A glutamine on one of the target's helices lay at the center of this site, within reach of both antibody chains. The target was an SDR family NAD(P)-dependent oxidoreductase from Actinomycetes, possibly a single domain of it, and the binder was an antibody Fv. All structures and binding outcomes here were computed, and none was measured.

Target sequence: MSRTYLITGAASGIGKATATRLKAQGHTVIGADLGDADIVTDLATPEGRAHLVQRAGELSGGRLDAVIAGAGLAGFEPRA

Starting design: VH: EVQLQQPGPVLVKPGASVRMSCKASGYTFTKGYMNWVKQSHGKSLEWIGIIVPRSDLTKYNQKFKGKATLTVDTSSSTAYMELNSLTSEDSAVYYCTRLGYSEYYSYGLHYWGQGTSVTVSS VL: DVVLTQTPLSLPVNIGDQASISCKSTKSLVFGDGYNSLDWYLQKPGQSPQLLIYLASKRASGVPDRFSGSGSGTDFTLKISRVEAEDLGVYYCFQSLGTSTFGSGTKLEIK

A model of the two together, with the target as the first chain:
Amino acid sequence: MSRTYLITGAASGIGKATATRLKAQGHTVIGADLGDADIVTDLATPEGRAHLVQRAGELSGGRLDAVIAGAGLAGFEPRA
Amino acid sequence: EVQLQQPGPVLVKPGASVRMSCKASGYTFTKGYMNWVKQSHGKSLEWIGIIVPRSDLTKYNQKFKGKATLTVDTSSSTAYMELNSLTSEDSAVYYCTRLGYSEYYSYGLHYWGQGTSVTVSS
Amino acid sequence: DVVLTQTPLSLPVNIGDQASISCKSTKSLVFGDGYNSLDWYLQKPGQSPQLLIYLASKRASGVPDRFSGSGSGTDFTLKISRVEAEDLGVYYCFQSLGTSTFGSGTKLEIK
């Protein structure tokens, strides 16, 4: 039925498009970004990564089917 | 300045449903997560679930799946919880509470409504 | 589910005493790079709960520095260095790693 995805870089570009496509296919999508997202966090910092882990864990019930790095899916150089 | 306004006490019959509101002000409603908590008389607090207003994502404590339904109306900055098939075990005070102090790196349930007392008369 | 066990369940004190409350978890509450998902709340009579401590040791805004939290993993402690009358009520620990749960409560009372 439905799978649960965590998508980083979800506020723009390929990450946003991927999130929209997966939602249209009936999947649950948890988006994370500094911008407009379900989890607003700065993944460049340890505090931001801890925030992501706790919120994504809570929202998914500790169970994710996939994690997608939206910026890295642009097909060039992934953002770290 | 953040406020969560809940209605006063309600009396309901067994078997009925009740929907209670939590009207938020003082922050951007779509950026705060809303939690709901039950407190039966003389007992500890129980976490019911969380809703993300931006996307309607919900997560429920398994004990409350099928009992509670969380929704939001972003146009009125209001969160709702509906309890169905009420019994005397549902008599309690129900709180809405917002996760975090600000819109960034939010931990802890910093803001609480005053609670709605639900009494199910048998 | 994660169970939080608080001790003592009732803690009588005199004003000015130090108070110490324990919360023990059936599972480790560590996440990320060593953070601990444990909060402390105070519920004064007739009031909603209020946050005191989050991430095991961080005081919420406006909380006096006589409140301190410590611990890691499964064992956590809330301390009040000098109890004041406004500190009376029931204290709850709370975890939000996975399905969130509250502890059973510790009533802080005068005597």

Binder residues carry H: for the heavy chain or L: for the light, numbered sequentially along each chain rather than by an antibody scheme; target residues have no prefix. In the starting design, CDR-H3 and the light chain met that glutamine, Q54, and its helix, while CDR-H1 and CDR-H2 reached an acidic loop containing D36 and D38.

The L:G98F variant was built from the starting design and was predicted to be a far stronger binder. In CDR-L3 the glycine had only grazed E58, whereas the phenylalanine packed against A80, the end of the target sequence. H:L57 also gained contact with L59. The ring may have supplied nonpolar surface that glycine could not, and this variant became the running best.

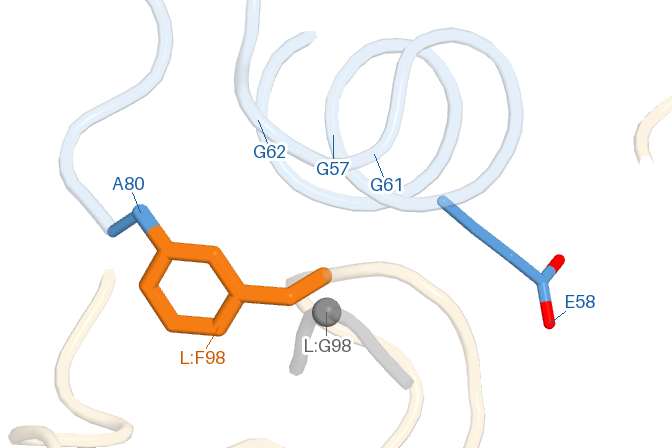
L:G98F near E58 and A80, with the old side chain gray, the new one orange and target residues blue. Dashes in these pictures mark polar contacts in a single prediction; the discussion ignores those that don't recur across predictions.

For H:Y105A+H:S106Q, the computed comparison with the running best came out worse. In CDR-H3 the tyrosine had lain against E47, G48 and H51, and the serine had brushed H51. Neither replacement held a steady contact. Losing the ring was a plausible cause, though the pair did not separate the two effects.

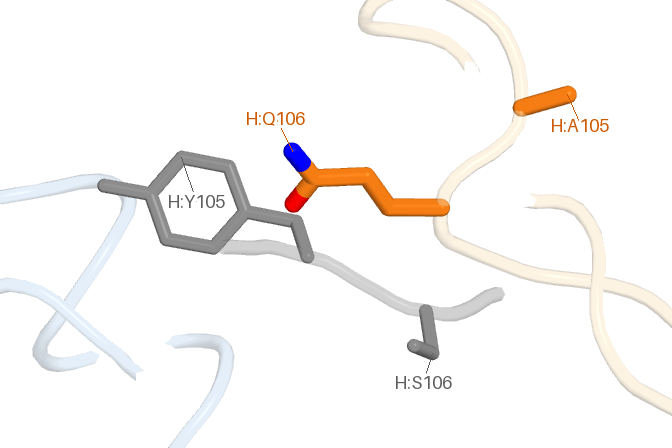
H:Y105A+H:S106Q, with the old binder laid onto the new pose and no target residue close enough to draw.

The L:T99G variant was expected to bind about as well as the running best. This CDR-L3 threonine had lightly touched G57, E58 and G61, and the glycine made a backbone-to-backbone hydrogen bond with G57. Packing grew around L59 and S60, but H:Y107 and L:S96 lost contacts with Q54. Gains and losses may have cancelled, and the substitution was not kept.

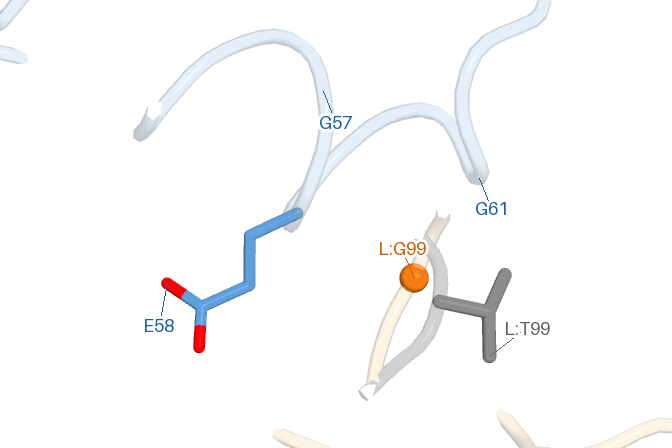
L:T99G beside G57, E58 and G61.

H:K59L+H:S106D, placed in the running best, shifted predicted binding favorably. In CDR-H2 the leucine kept the lysine's contact with the target's L59 and added S60, while H:Y33 and H:I50 also closed on L59. The aspartate traded the serine's slight touch on H51 for a backbone hydrogen bond to R55. Leucine suits a nonpolar patch and an acid suits an arginine's neighborhood, but neither could be credited alone. Both were carried forward.

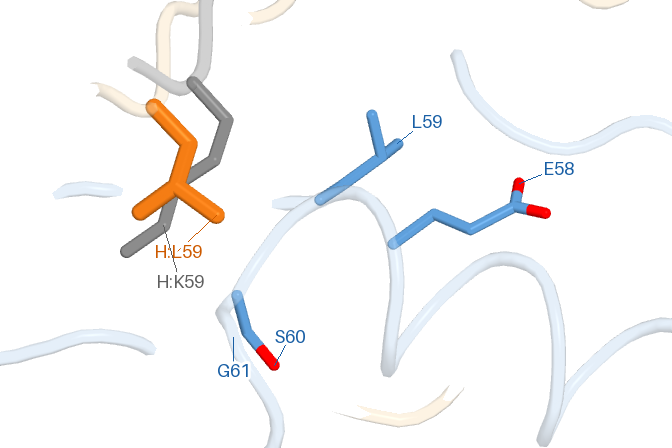
H:K59L beside E58, L59, S60 and G61.

Against the new running best, H:D106Y was predicted to give a poorer binder. The tyrosine packed on Q54 and R55 but gave up the backbone hydrogen bond to R55. Hydrogen bonds from L:S96 to Q54 and from H:Y105 to T41 also disappeared. The bulky ring apparently disturbed polar contacts worth more than its packing.

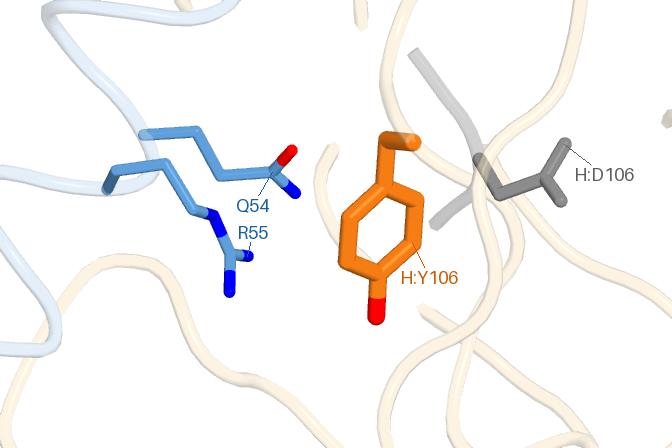
H:D106Y beside Q54 and R55.

Next to the running best, the H:R54W variant bound worse in the model. The CDR-H2 arginine had formed salt bridges with D36 and D38 and a hydrogen bond to the D36 backbone. Tryptophan retained only the packing on D36 and A37. Although it removed a like charge near K23, the acidic loop seemed to prefer a positive partner.

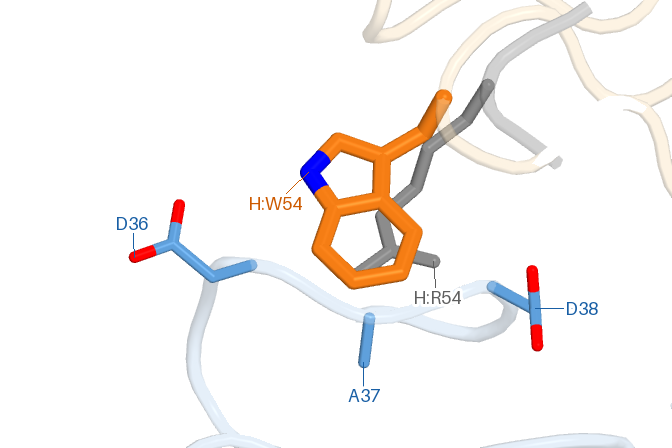
H:R54W beside D36, A37 and D38.

The H:Y107N+L:S37D variant, built from the running best, was predicted to be a far weaker binder. The CDR-H3 tyrosine had packed on Q54, and the asparagine found no lasting contact. In CDR-L1 the aspartate preserved the serine's hydrogen bond to Q54 and added packing. Either the missing ring or a charge in the middle of the interface could have been responsible.

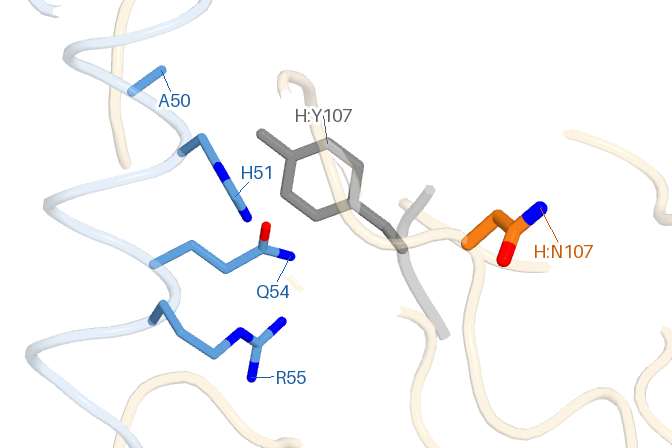
H:Y107N near A50, H51, Q54 and R55.

For H:L59R, the prediction was worse than for the running best. The arginine hydrogen-bonded to the S60 backbone and packed on S60 and G61, but it left the target's L59, which the leucine had covered. An exposed hydrogen bond was probably poor compensation for that nonpolar contact.

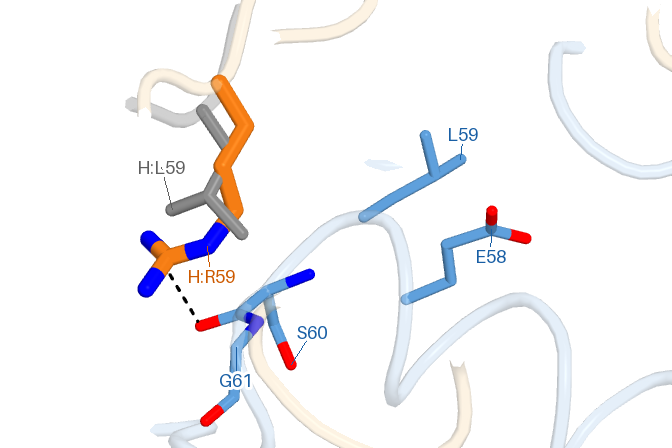
H:L59R beside E58, L59, S60 and G61.

The L:S37Y variant was expected to bind far less tightly than the running best. The serine had hydrogen-bonded to Q54; with tyrosine there, the complex could not be modelled with confidence. There were thus no reliable new contacts to interpret, although a large ring might simply not have fitted.

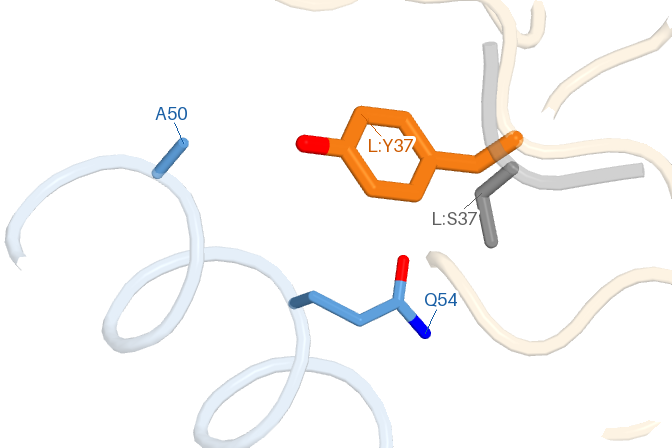
L:S37Y near A50 and Q54, with the variant laid onto the earlier design's pose.

H:Y33L+H:L59M, introduced into the running best, shifted computed binding sharply for the worse. The CDR-H1 tyrosine had hydrogen-bonded to the D38 backbone while packing on R55 and L59, and leucine only skimmed those residues. Methionine kept the contacts with L59 and S60 and added G61. Elsewhere, L:S96 lost its hold on E58. The tyrosine looked the likelier loss, though it was not tested alone.

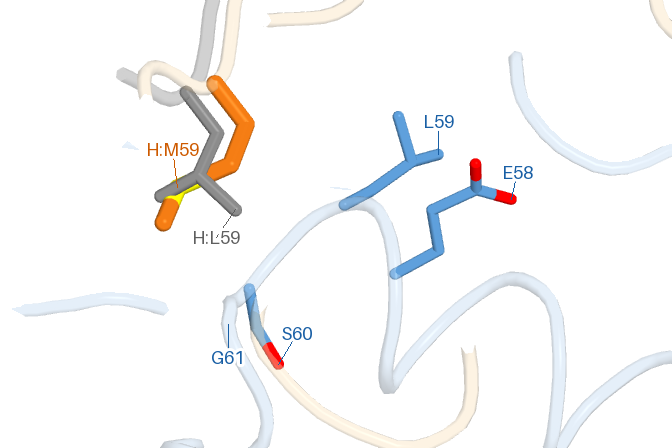
H:L59M beside E58, L59, S60 and G61.

Against the running best, L:L97F was predicted to leave a poorer binder. The CDR-L3 leucine had packed on Q54, and phenylalanine extended that contact to V53. Its neighbor L:S96, however, lost a backbone hydrogen bond to Q54, suggesting that the extra bulk had nudged the loop out of position.

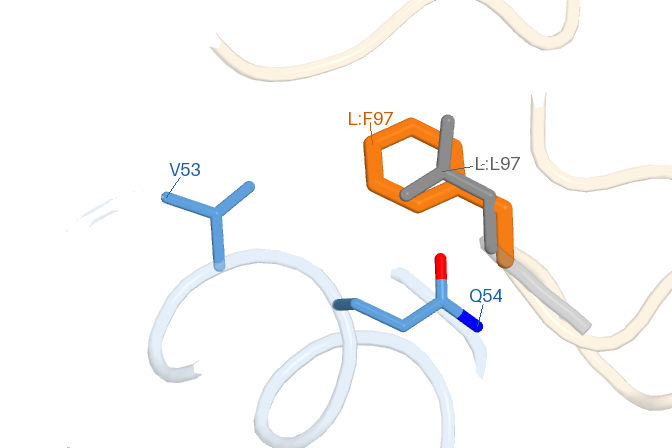
L:L97F beside V53 and Q54.

Next to the running best, the H:D106N+L:Y35F variant was modelled as binding far worse. The asparagine kept the backbone hydrogen bond to R55 and added one to H51, and the CDR-L1 phenylalanine packed on A50 as the tyrosine had. These local contacts did not explain the drop. The lost charge or hydroxyl may have mattered indirectly, since H:Y105 lost its hydrogen bond to T41 and L:S96 its backbone bond to E58.

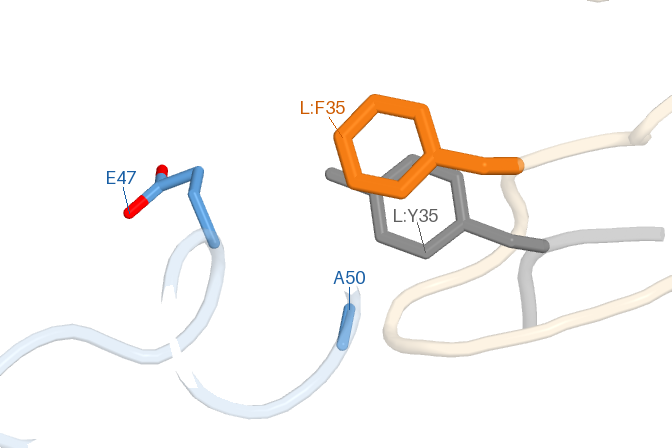
L:Y35F beside E47 and A50.

The H:Y105Q variant was made from the running best and came out as the weaker predicted binder. By this stage the tyrosine packed on T41, E47, G48 and H51 and hydrogen-bonded to T41 and the D42 backbone. Glutamine sustained none of this, and new contacts from H:Y101 to A37 and L:F31 to V53 did not make up for it. This single substitution pointed to a need for the broad, hydroxyl-tipped ring.

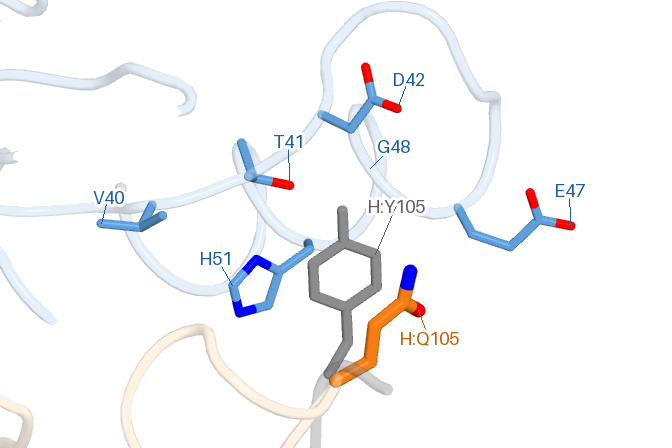
H:Y105Q near T41, D42, E47, G48 and H51.

For H:Y105S+L:T99E, the computed result was worse than the running best. Serine offered a hydroxyl without the ring's reach and made no steady contact. The glutamate kept the backbone-to-backbone hydrogen bond that the threonine now made with G61. The loss therefore probably arose at H:Y105.

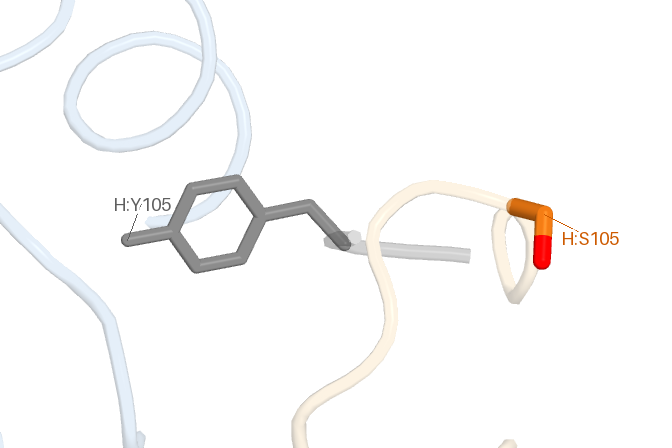
H:Y105S, with the old binder laid onto the new pose and no target residue near enough to appear.

The H:L57F+H:Y105R variant was expected to bind far less tightly than the running best. In CDR-H2 the phenylalanine retained the leucine's packing on I30 and L59 and reached T28. The arginine formed no stable contact in the tyrosine's place, even with E47 nearby. This fitted the other H:Y105 replacements, although the phenylalanine could have added to the penalty.

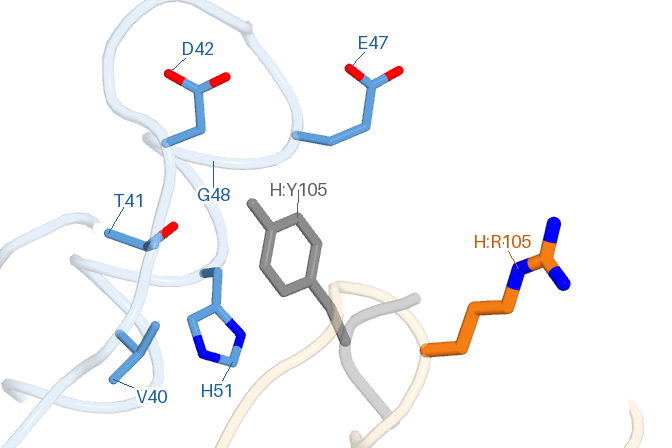
H:Y105R near T41, D42, E47, G48 and H51.

H:Y33F+H:V52Y, placed in the running best, moved predicted binding strongly in the unfavorable direction. The tyrosine had linked D38, R55 and L59, and the CDR-H2 valine had rested on L59. The variant yielded no trustworthy binding geometry. Removing the hydroxyl that bonded to D38 or crowding the valine's space were both possible causes.

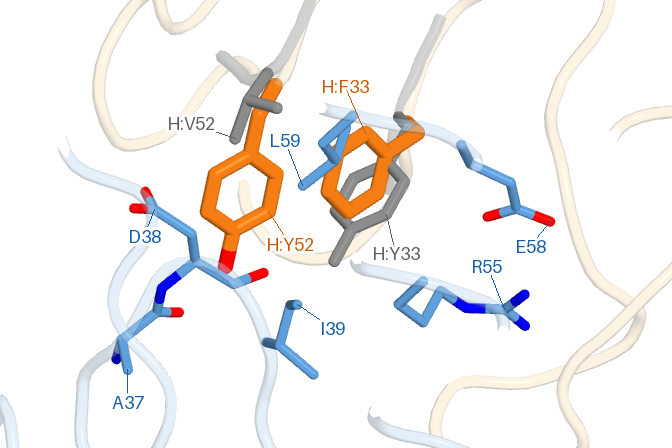
H:Y33F+H:V52Y near D38, R55 and L59, with the variant laid onto the earlier design's pose.

Against the running best, H:S102N+L:T99G was predicted to give a better binder. Neither serine nor asparagine at this CDR-H3 position touched the target steadily. The glycine moved the CDR-L3 backbone hydrogen bond from G61 to G57, perhaps by letting the loop bend more freely. L:T99G alone had been neutral in an earlier background, so the gain could have come from H:S102N, the changed background or the combination; the contacts did not settle it. Both substitutions were kept.

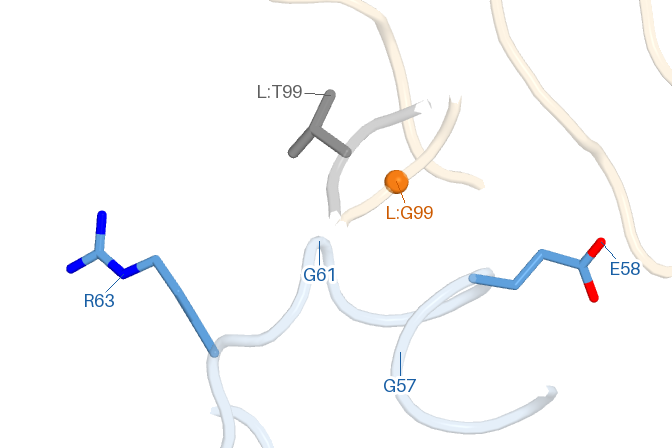
L:T99G beside G57, E58, G61 and R63.

That variant was the best overall, carrying H:K59L+H:S102N+H:S106D+L:G98F+L:T99G. It had a confidently modelled interface and was predicted to bind far better than the starting design.

Final design: VH: EVQLQQPGPVLVKPGASVRMSCKASGYTFTKGYMNWVKQSHGKSLEWIGIIVPRSDLTLYNQKFKGKATLTVDTSSSTAYMELNSLTSEDSAVYYCTRLGYNEYYDYGLHYWGQGTSVTVSS VL: DVVLTQTPLSLPVNIGDQASISCKSTKSLVFGDGYNSLDWYLQKPGQSPQLLIYLASKRASGVPDRFSGSGSGTDFTLKISRVEAEDLGVYYCFQSLFGSTFGSGTKLEIK

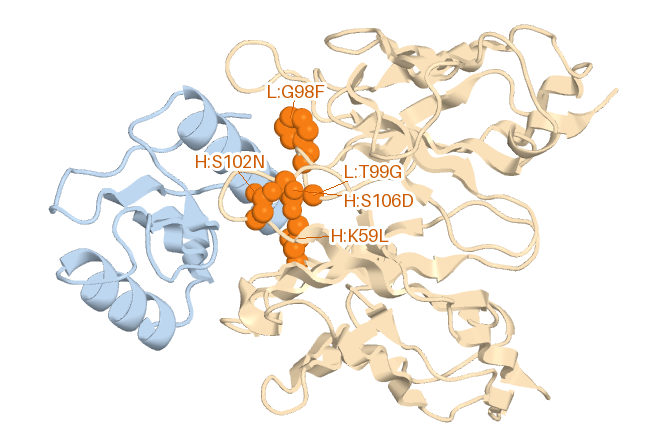
The whole final complex, with the target pale blue, the binder pale orange and side chains that differ from the start as orange spheres.

The predictions favored a binder that surrounded Q54 with small hydrogen-bonding residues at L:S37 and L:S96 and a ring at H:Y107. They favored tyrosine at H:Y105, lying across T41, E47, G48 and H51, and a positive charge at H:R54 facing D36 and D38. Around the target's L59 they favored nonpolar packing from H:I50, H:V52, H:L57 and H:L59, with H:Y33 bridging to the D38 backbone. Aspartate at H:D106 was the preferred neighbor for R55, although the support for H:Y33, H:Y107 and that charge came largely from paired substitutions. In CDR-L3, L:F98 gave the one large predicted gain from a single substitution, but its contact with A80 was not evident in the final interface, so the reason remained uncertain.

The predictions argued against replacing H:Y105, removing the charge of H:R54, putting arginine at H:L59, and adding aromatic bulk at L:S37, L:L97 or H:D106. Extra contact seldom helped when it cost the hydrogen bonds around Q54 and R55.